Mutating an antibody Fv against a Bacillota transposase

The target, a transposase from Bacillota or possibly one domain of it: MKWDQIRNQYPERWVLVEALSAYSMNHKRNIEEMSVIAGYTNPKEAWSSYKNLHLLEPTRELYVFYTGNDYIEVIEQPFTGIRGLQ

The starting Fv: VH: QVQLVQSGAEVKETGESLNISCKVSGNSSTAGWTSWVRQMPGNGLEWMGRIYLRNSDTNYRPSFQGHVTISADKSTSTAYLQWRSLKASDTAMYYCAREEVTSEEDTVSTDILEIWGQGTMVTVSS VL: EIVMTQSPLTLPVTPGAPASISCRSSQSLLVNNTFNLLDWYLQKPGQSPQLLIYLASFRESGVPDRFSGSGSGTDFTLKISRVEAEDVGVYYCMQTLVGFDFGQGTRLEIK

Here is the predicted structure of the unmutated complex.
Amino acid sequence: MKWDQIRNQYPERWVLVEALSAYSMNHKRNIEEMSVIAGYTNPKEAWSSYKNLHLLEPTRELYVFYTGNDYIEVIEQPFTGIRGLQ
Amino acid sequence: QVQLVQSGAEVKETGESLNISCKVSGNSSTAGWTSWVRQMPGNGLEWMGRIYLRNSDTNYRPSFQGHVTISADKSTSTAYLQWRSLKASDTAMYYCAREEVTSEEDTVSTDILEIWGQGTMVTVSS
Amino acid sequence: EIVMTQSPLTLPVTPGAPASISCRSSQSLLVNNTFNLLDWYLQKPGQSPQLLIYLASFRESGVPDRFSGSGSGTDFTLKISRVEAEDVGVYYCMQTLVGFDFGQGTRLEIK
């Protein structure tokens, strides 16, 4: 799904997504297509679900976005990840 | 609604032992992590460690490891903070705090301290 | 251990005026370009701490909308759009990336 389709199907939600088609340019990750794993009204649940799935499957390209935003932007970081969390 | 009720204030002498408690009441009282936080007189907050009531898994701030013991009784949903031998520098307010649990199943912690006890004042005279 | 540095340490404010509190961390708190592991607490005089803001920018239930959190990485800000008398107390940021470390606190006072 593209971002505008996700926004229509999951209005006013934090969505846990996996990137299906993405590329990096100028230190930005451009995500063209995503699959929606789940949508949440409570950002604490989105955080907990993201953290759980990231710890179990760290190679998956997962994000949480808010569908109230017209656009998504991912700025690449040198070191990112969950450390020592349970 | 989950609540944390702590044991009453303590006045002790150096070298004495002490055990203070934090009772968790309400839904999901044995799931989630319960932390201890110290506030020395006139100072800020300092996280000491935490325990998972259901299985007694513990994490300590390294500076507190070996100086205090965090334990639990899951049958009473109670966390404990224990000293074998108190020092004058142990004079402080002690809070318990815990995350809000969204599921009764073992889930990954949110690490957010949503619920706080009323505090237990510990005074240690030399 | 992550060093958390707040400024100012004391913040006198005229009632109704805006207030801004800074928190800086010795390392980035941003996880996977998604979450900043930084929470804000208020301790009112004679009371236990209470959660205000979690994950840098989300208000806890029951917290007035005059409170807002912002920032990312190493620089974070708590803002109060219009300070009220009930806002007096000490504000703490806390990181949760590696263990738990509080900032030293910012005392908000009405002048």

The site centres on a helical stretch of the target from P43 to N52, flanked by strand residues W14, L62 to V64, V74 and I75. At the start, CDR-H3 lies against K44, W47 and K51, while VL reaches both the helix and the strands, mainly through CDR-L1 and CDR-L2. Binder residues are labelled VH or VL and numbered sequentially along each chain, not by an antibody scheme; unlabelled residues belong to the target. Nothing here has been tested at the bench, so all structures and rankings are predictions. Each trial is built on, and compared with, the best design so far.

Trial 1 combines VH R50Q, VL F35L and VL Y54L, and ranks worse. Both leucines replace aromatic rings: VL L35 keeps W47 and V64 but trades A46 for W14, and VL L54 keeps K44 but loses P43. VH Q50 gives up a marginal contact with Q86. The pose shifts, perhaps because the smaller side chains fill the surface less well.

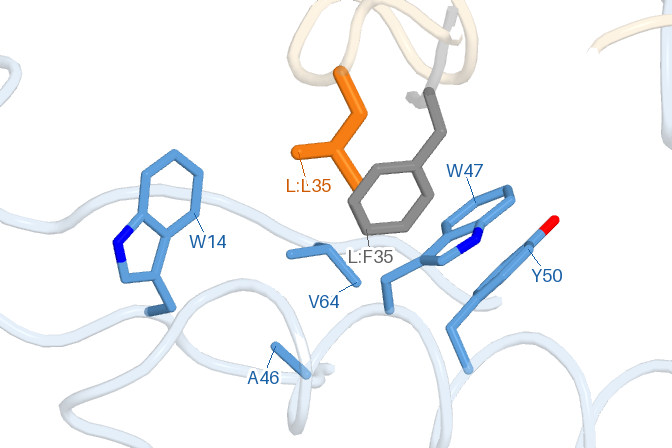
VL F35L near target W14, A46, W47 and V64, with the old side chain gray, the new one orange and target residues blue. Throughout, dashed lines are the polar contacts of just the one model drawn; only those that persist from model to model count as bonds in the text.

Trial 2, VH E100Y with VH T110I, leaves the ranking about level. VH I110 retains the backbone hydrogen bond to W47 and adds packing against W47 and S48, while VH Y100 loses the glutamate's faint contact with K44. The extra packing brings no net gain, and neither mutation is kept.

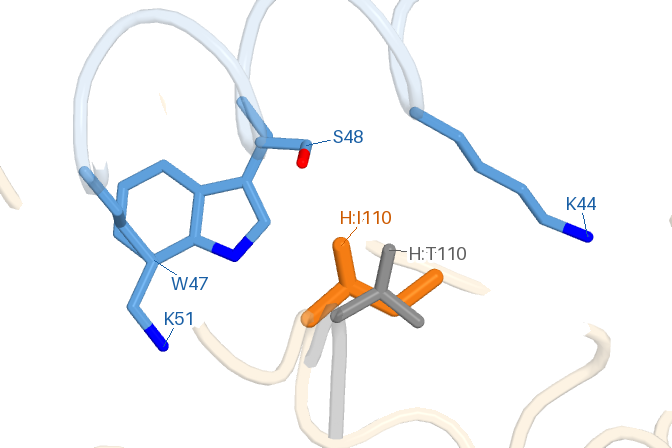
VH T110I beside target W47 and S48.

With VL V31I, VL L55V and VL T96V, trial 3 ranks lower. Shortening VL L55 removes its packing against W47, a plausible cost, and the pose moves. VL I31 grazes W47 instead of Y50, and VL position 96 makes no lasting contact either way.

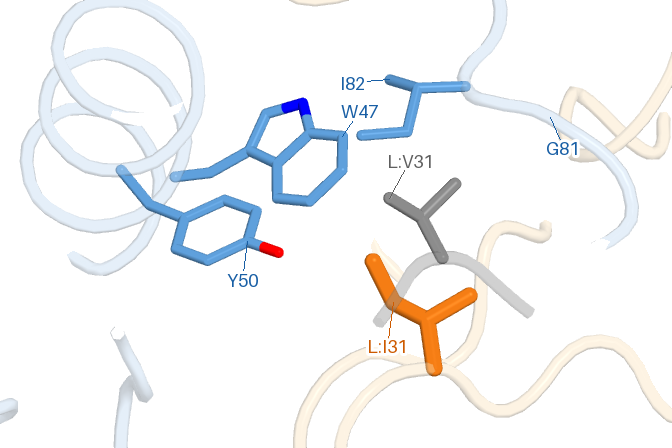
VL V31I near target W47 and Y50.

Trial 4 makes VL N32Q, VL N33A and VL Y54R, and ranks far worse. The variant cannot be placed reliably, so only the original contacts can be read: VL N32 against Y50, VL Y54 against P43 and K44, and VL N33 against V74 and I75, with a hydrogen bond to the I75 backbone. An alanine side chain cannot make that bond, and arginine may repel K44.

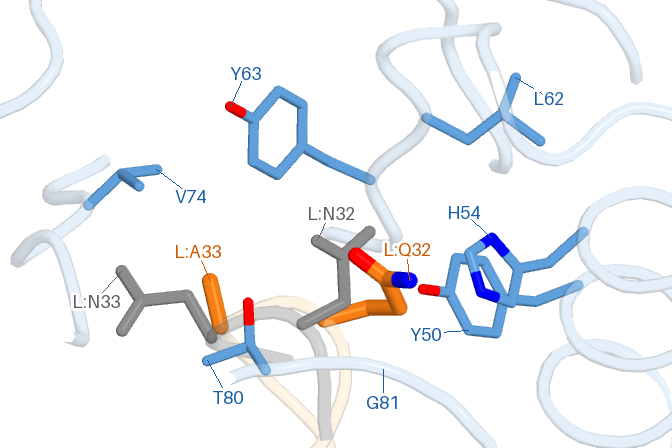
VL N32Q and VL N33A laid onto the earlier design's pose, near target Y50, Y63 and V74.

Trial 5 brings VL V31I, VL Y54K and VL L55D. It ranks far lower, again with an uncertain binding geometry. Lysine would put a positive charge beside K44, and aspartate a charge where leucine covers the W47 ring. Either could be responsible.

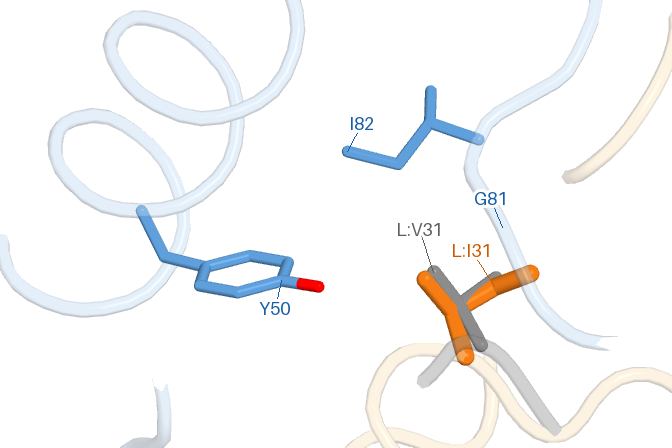
VL V31I laid onto the earlier design's pose, near target Y50 and I82.

VH V108S, alone in trial 6, ranks higher and is carried forward. The valine in CDR-H3 rests against K51, N52 and L55, whereas the serine only brushes S48. Lost packing does not explain a gain, though a small polar residue may sit more comfortably at this largely polar end of the helix.

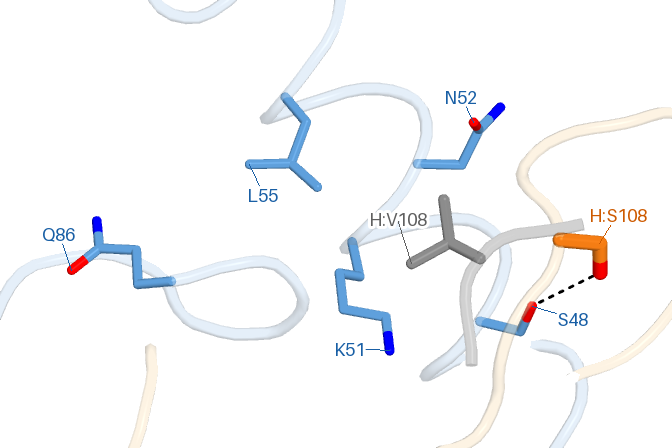
VH V108S near target S48, K51, N52 and L55.

Trial 7 introduces VL N33V, VL L37F and VL L55F, and the design ranks worse. VL V33 lies against V74 but cannot make the asparagine's hydrogen bond to the I75 backbone. Both phenylalanines still meet W47, yet the backbone bond from VH T110 to W47 disappears, which may reflect crowding around the tryptophan.

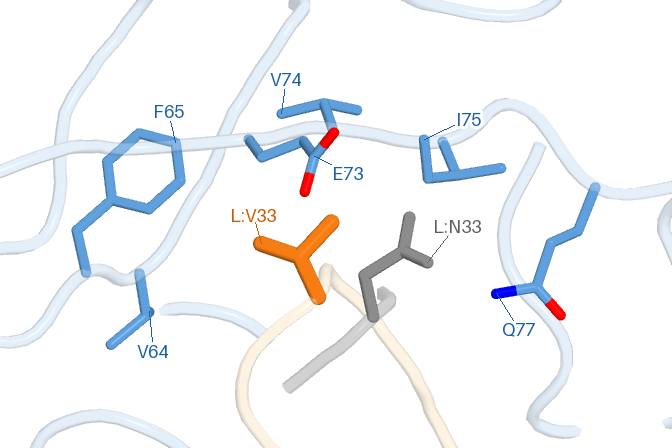
VL N33V beside target V74 and I75.

The mutations of trial 8, VH D111I, VL L37F and VL F58Y, rank lower together. VH I111 exchanges the salt bridge with K51 for nonpolar contact with W47, S48 and K51. The Fv adopts a different pose, with VL F37 moving from W47 to Y50 and K51, and VL Y58 from W14 and P43 to W47. The salt bridge may have helped hold the original alignment.

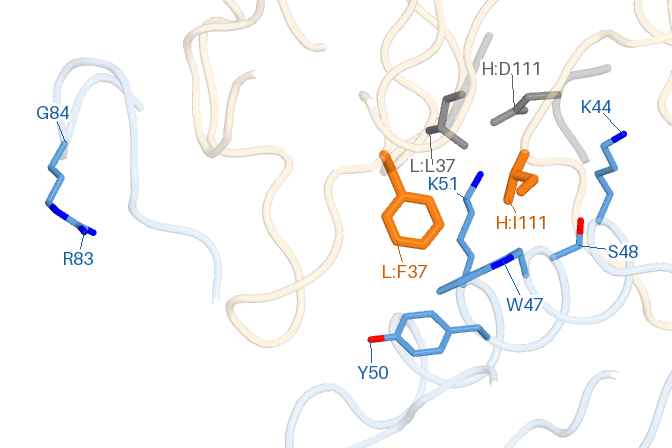
VH D111I and VL L37F near target W47, S48, Y50 and K51.

Trial 9 is VL N32W alone, which ranks worse. The asparagine sits against Y50 and Y63; the tryptophan spreads over W47, Y50, K51 and H54, and hydrogen bonds to H54. The pose shifts and VL T34 loses its bond to the V64 backbone, suggesting that the large ring draws CDR-L1 off the strand.

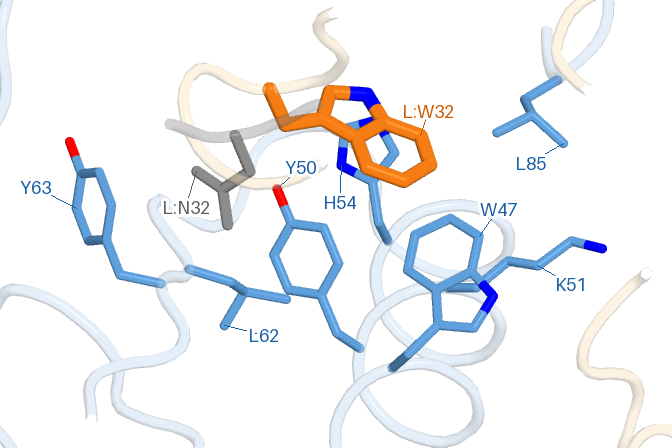
VL N32W among target W47, Y50, K51, H54 and Y63.

In trial 10, VH D106E, VL G99E and VL F100Q rank better, and all three are kept. None of these CDR-H3 and CDR-L3 positions holds a stable target contact before or after. VH S109 gains a hydrogen bond to K51, so the effect may be indirect, but it cannot be assigned to any one mutation.

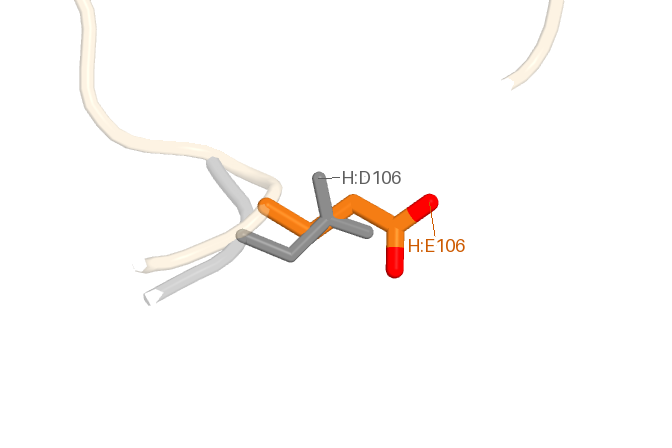
VH D106E, with no target residue close enough to draw.

Trial 11 applies VH S109P, VH E114Y and VL F35I, and ranks far lower. Proline, which has neither a hydroxyl nor a backbone NH, loses the serine's hydrogen bonds to S48 and K51. VH Y114 gives up the salt bridge to K44, and VL I35 leaves A46 and V64 for Y50 while staying on W47. In the shifted pose VH E100 pairs with K44, but the bonds from VH S108 to S48 and VH T110 to W47 are gone.

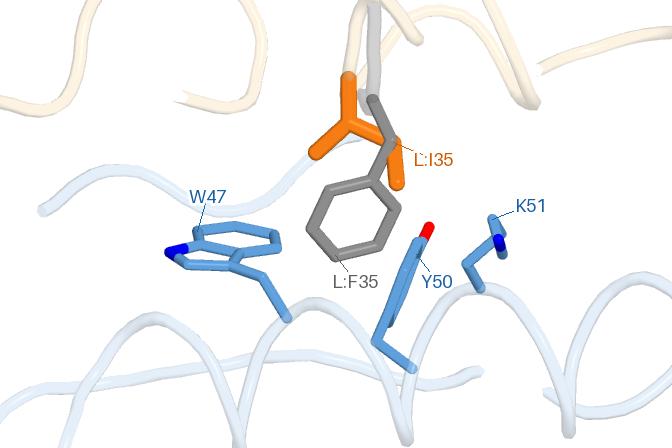
VL F35I near target W47, Y50 and K51, with the old binder laid onto the new pose.

Trial 12 repeats VL N32W on the updated design, where it ranks far worse. Here the asparagine also hydrogen bonds to the backbone of L62 and V64. Tryptophan abandons those bonds and Y63, settling on Y50 and H54 with a backbone bond to Y50. VL N33 loses its bond to I75 and VH S109 its side-chain bond to K51, again suggesting that the bulk disturbs the wider interface.

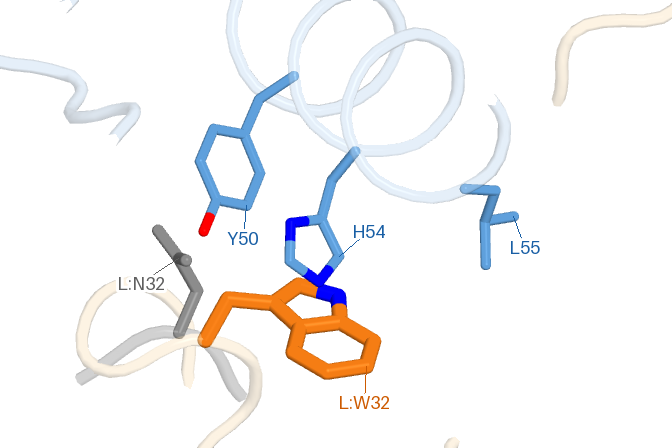
VL N32W near target Y50 and H54, with the old binder laid onto the new pose.

Pairing VH T110K with VL V31T in trial 13 gives a design that ranks far lower. VL T31 stays on W47 and adds I82, but VH K110 loses the backbone bond to W47, and VH S108 and VH S109 lose theirs to S48. Isoleucine preserved the W47 bond in trial 2, so a positive charge near K44 and K51 is a plausible cause.

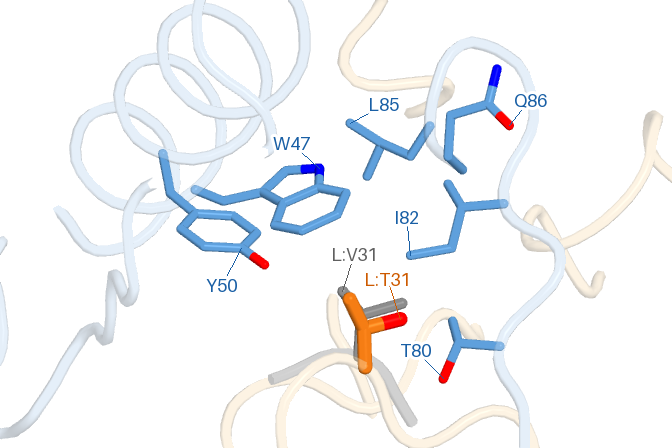
VL V31T near target W47 and I82.

Trial 14, the single mutation VL L37N, ranks worse. Asparagine still touches W47, but a polar amide is probably a poorer partner for the ring than leucine. The side-chain bond from VH S109 to K51 also goes.

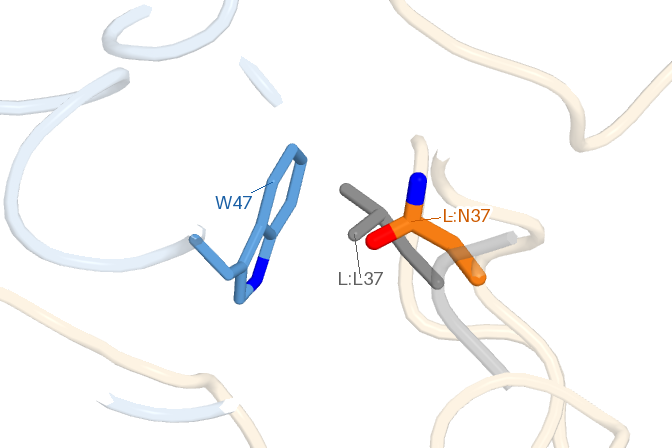
VL L37N beside target W47.

Trial 15 changes VH I112Y, VL L37V and VL L55F, and ranks far worse. Each keeps its partner, K44 for VH Y112 and W47 for the other two, and VL F55 adds P43. Elsewhere, hydrogen bonds from VH S109 to K51, VH T110 to W47 and VL N32 to L62 break. Resizing these side chains seems to unsettle the neighbouring loops.

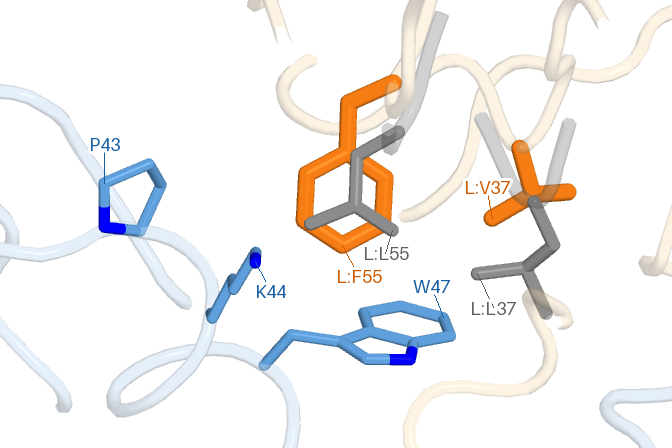
VL L55F and VL L37V near target P43, K44 and W47.

VH T102I and VL N32V make up trial 16, which ranks higher and is kept. The threonine hardly reaches E45, whereas VH I102 lies against K44 and E45, presumably along their carbon stems. VL V32 gives up the bonds to L62 and V64 but, unlike tryptophan, stays on both Y50 and Y63. VL N33 gains a bond to the E73 backbone. Either mutation, or both, may supply the gain.

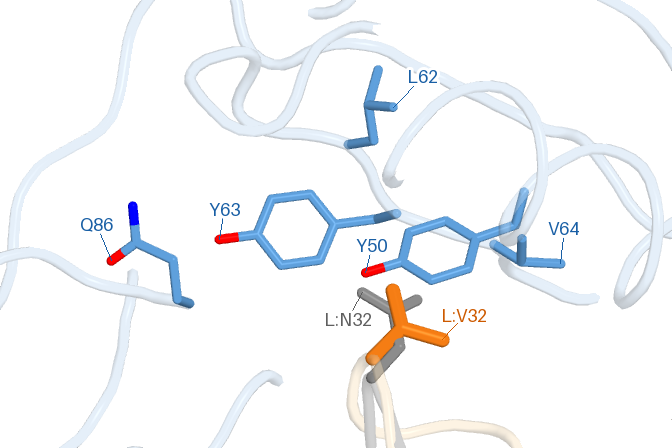
VL N32V near target Y50, L62, Y63 and V64.

This is the best design overall, carrying VH T102I, VH D106E, VH V108S, VL N32V, VL G99E and VL F100Q. It ranks far higher than the start, and its interface is modelled with confidence.

The final design: VH: QVQLVQSGAEVKETGESLNISCKVSGNSSTAGWTSWVRQMPGNGLEWMGRIYLRNSDTNYRPSFQGHVTISADKSTSTAYLQWRSLKASDTAMYYCAREEVISEEETSSTDILEIWGQGTMVTVSS VL: EIVMTQSPLTLPVTPGAPASISCRSSQSLLVVNTFNLLDWYLQKPGQSPQLLIYLASFRESGVPDRFSGSGSGTDFTLKISRVEAEDVGVYYCMQTLVEQDFGQGTRLEIK

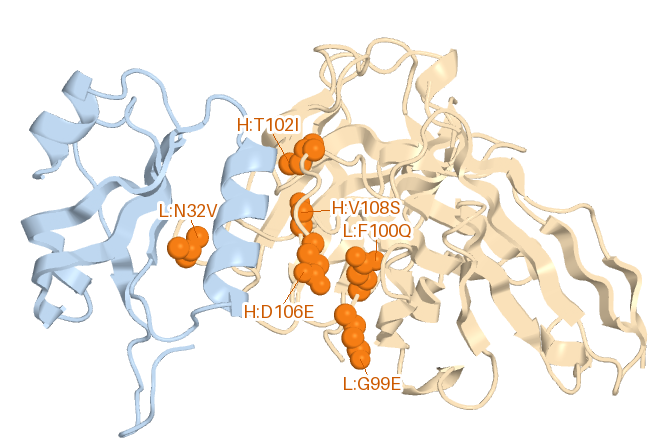
The final complex, with the target pale blue, the binder pale orange and side chains that differ from the start as orange spheres.

Against this target, the predictions favor a nonpolar cover for W47, formed by VL V31, VL F35, VL L37 and VL L55, with aromatic VL Y54 on K44 and VL F58 on W14 and P43. They favor acidic partners for the lysines: VH E100, VH E114 and VL E60 for K44, and VH D111 for K51. VH I102 and VH I112 add packing on K44. Along the helix, small polar VH S108, VH S109 and VH T110 supply hydrogen bonds to S48 and W47, the latter two through their backbone. On the strands, the favored arrangement is a compact residue at VL 32 against Y50 and Y63, with VL N33 and VL T34 bonding to the target backbone.

The clearest things to avoid, because each is tested alone, are tryptophan at VL 32 and asparagine at VL 37. Evidence from combined mutations also argues, less firmly, against new positive charge near K44 and K51, proline at VH 109, removing the salt bridges, and resizing the leucines around W47. Added packing tends not to improve the predicted ranking when it comes with a displaced pose or broken hydrogen bonds in CDR-H3.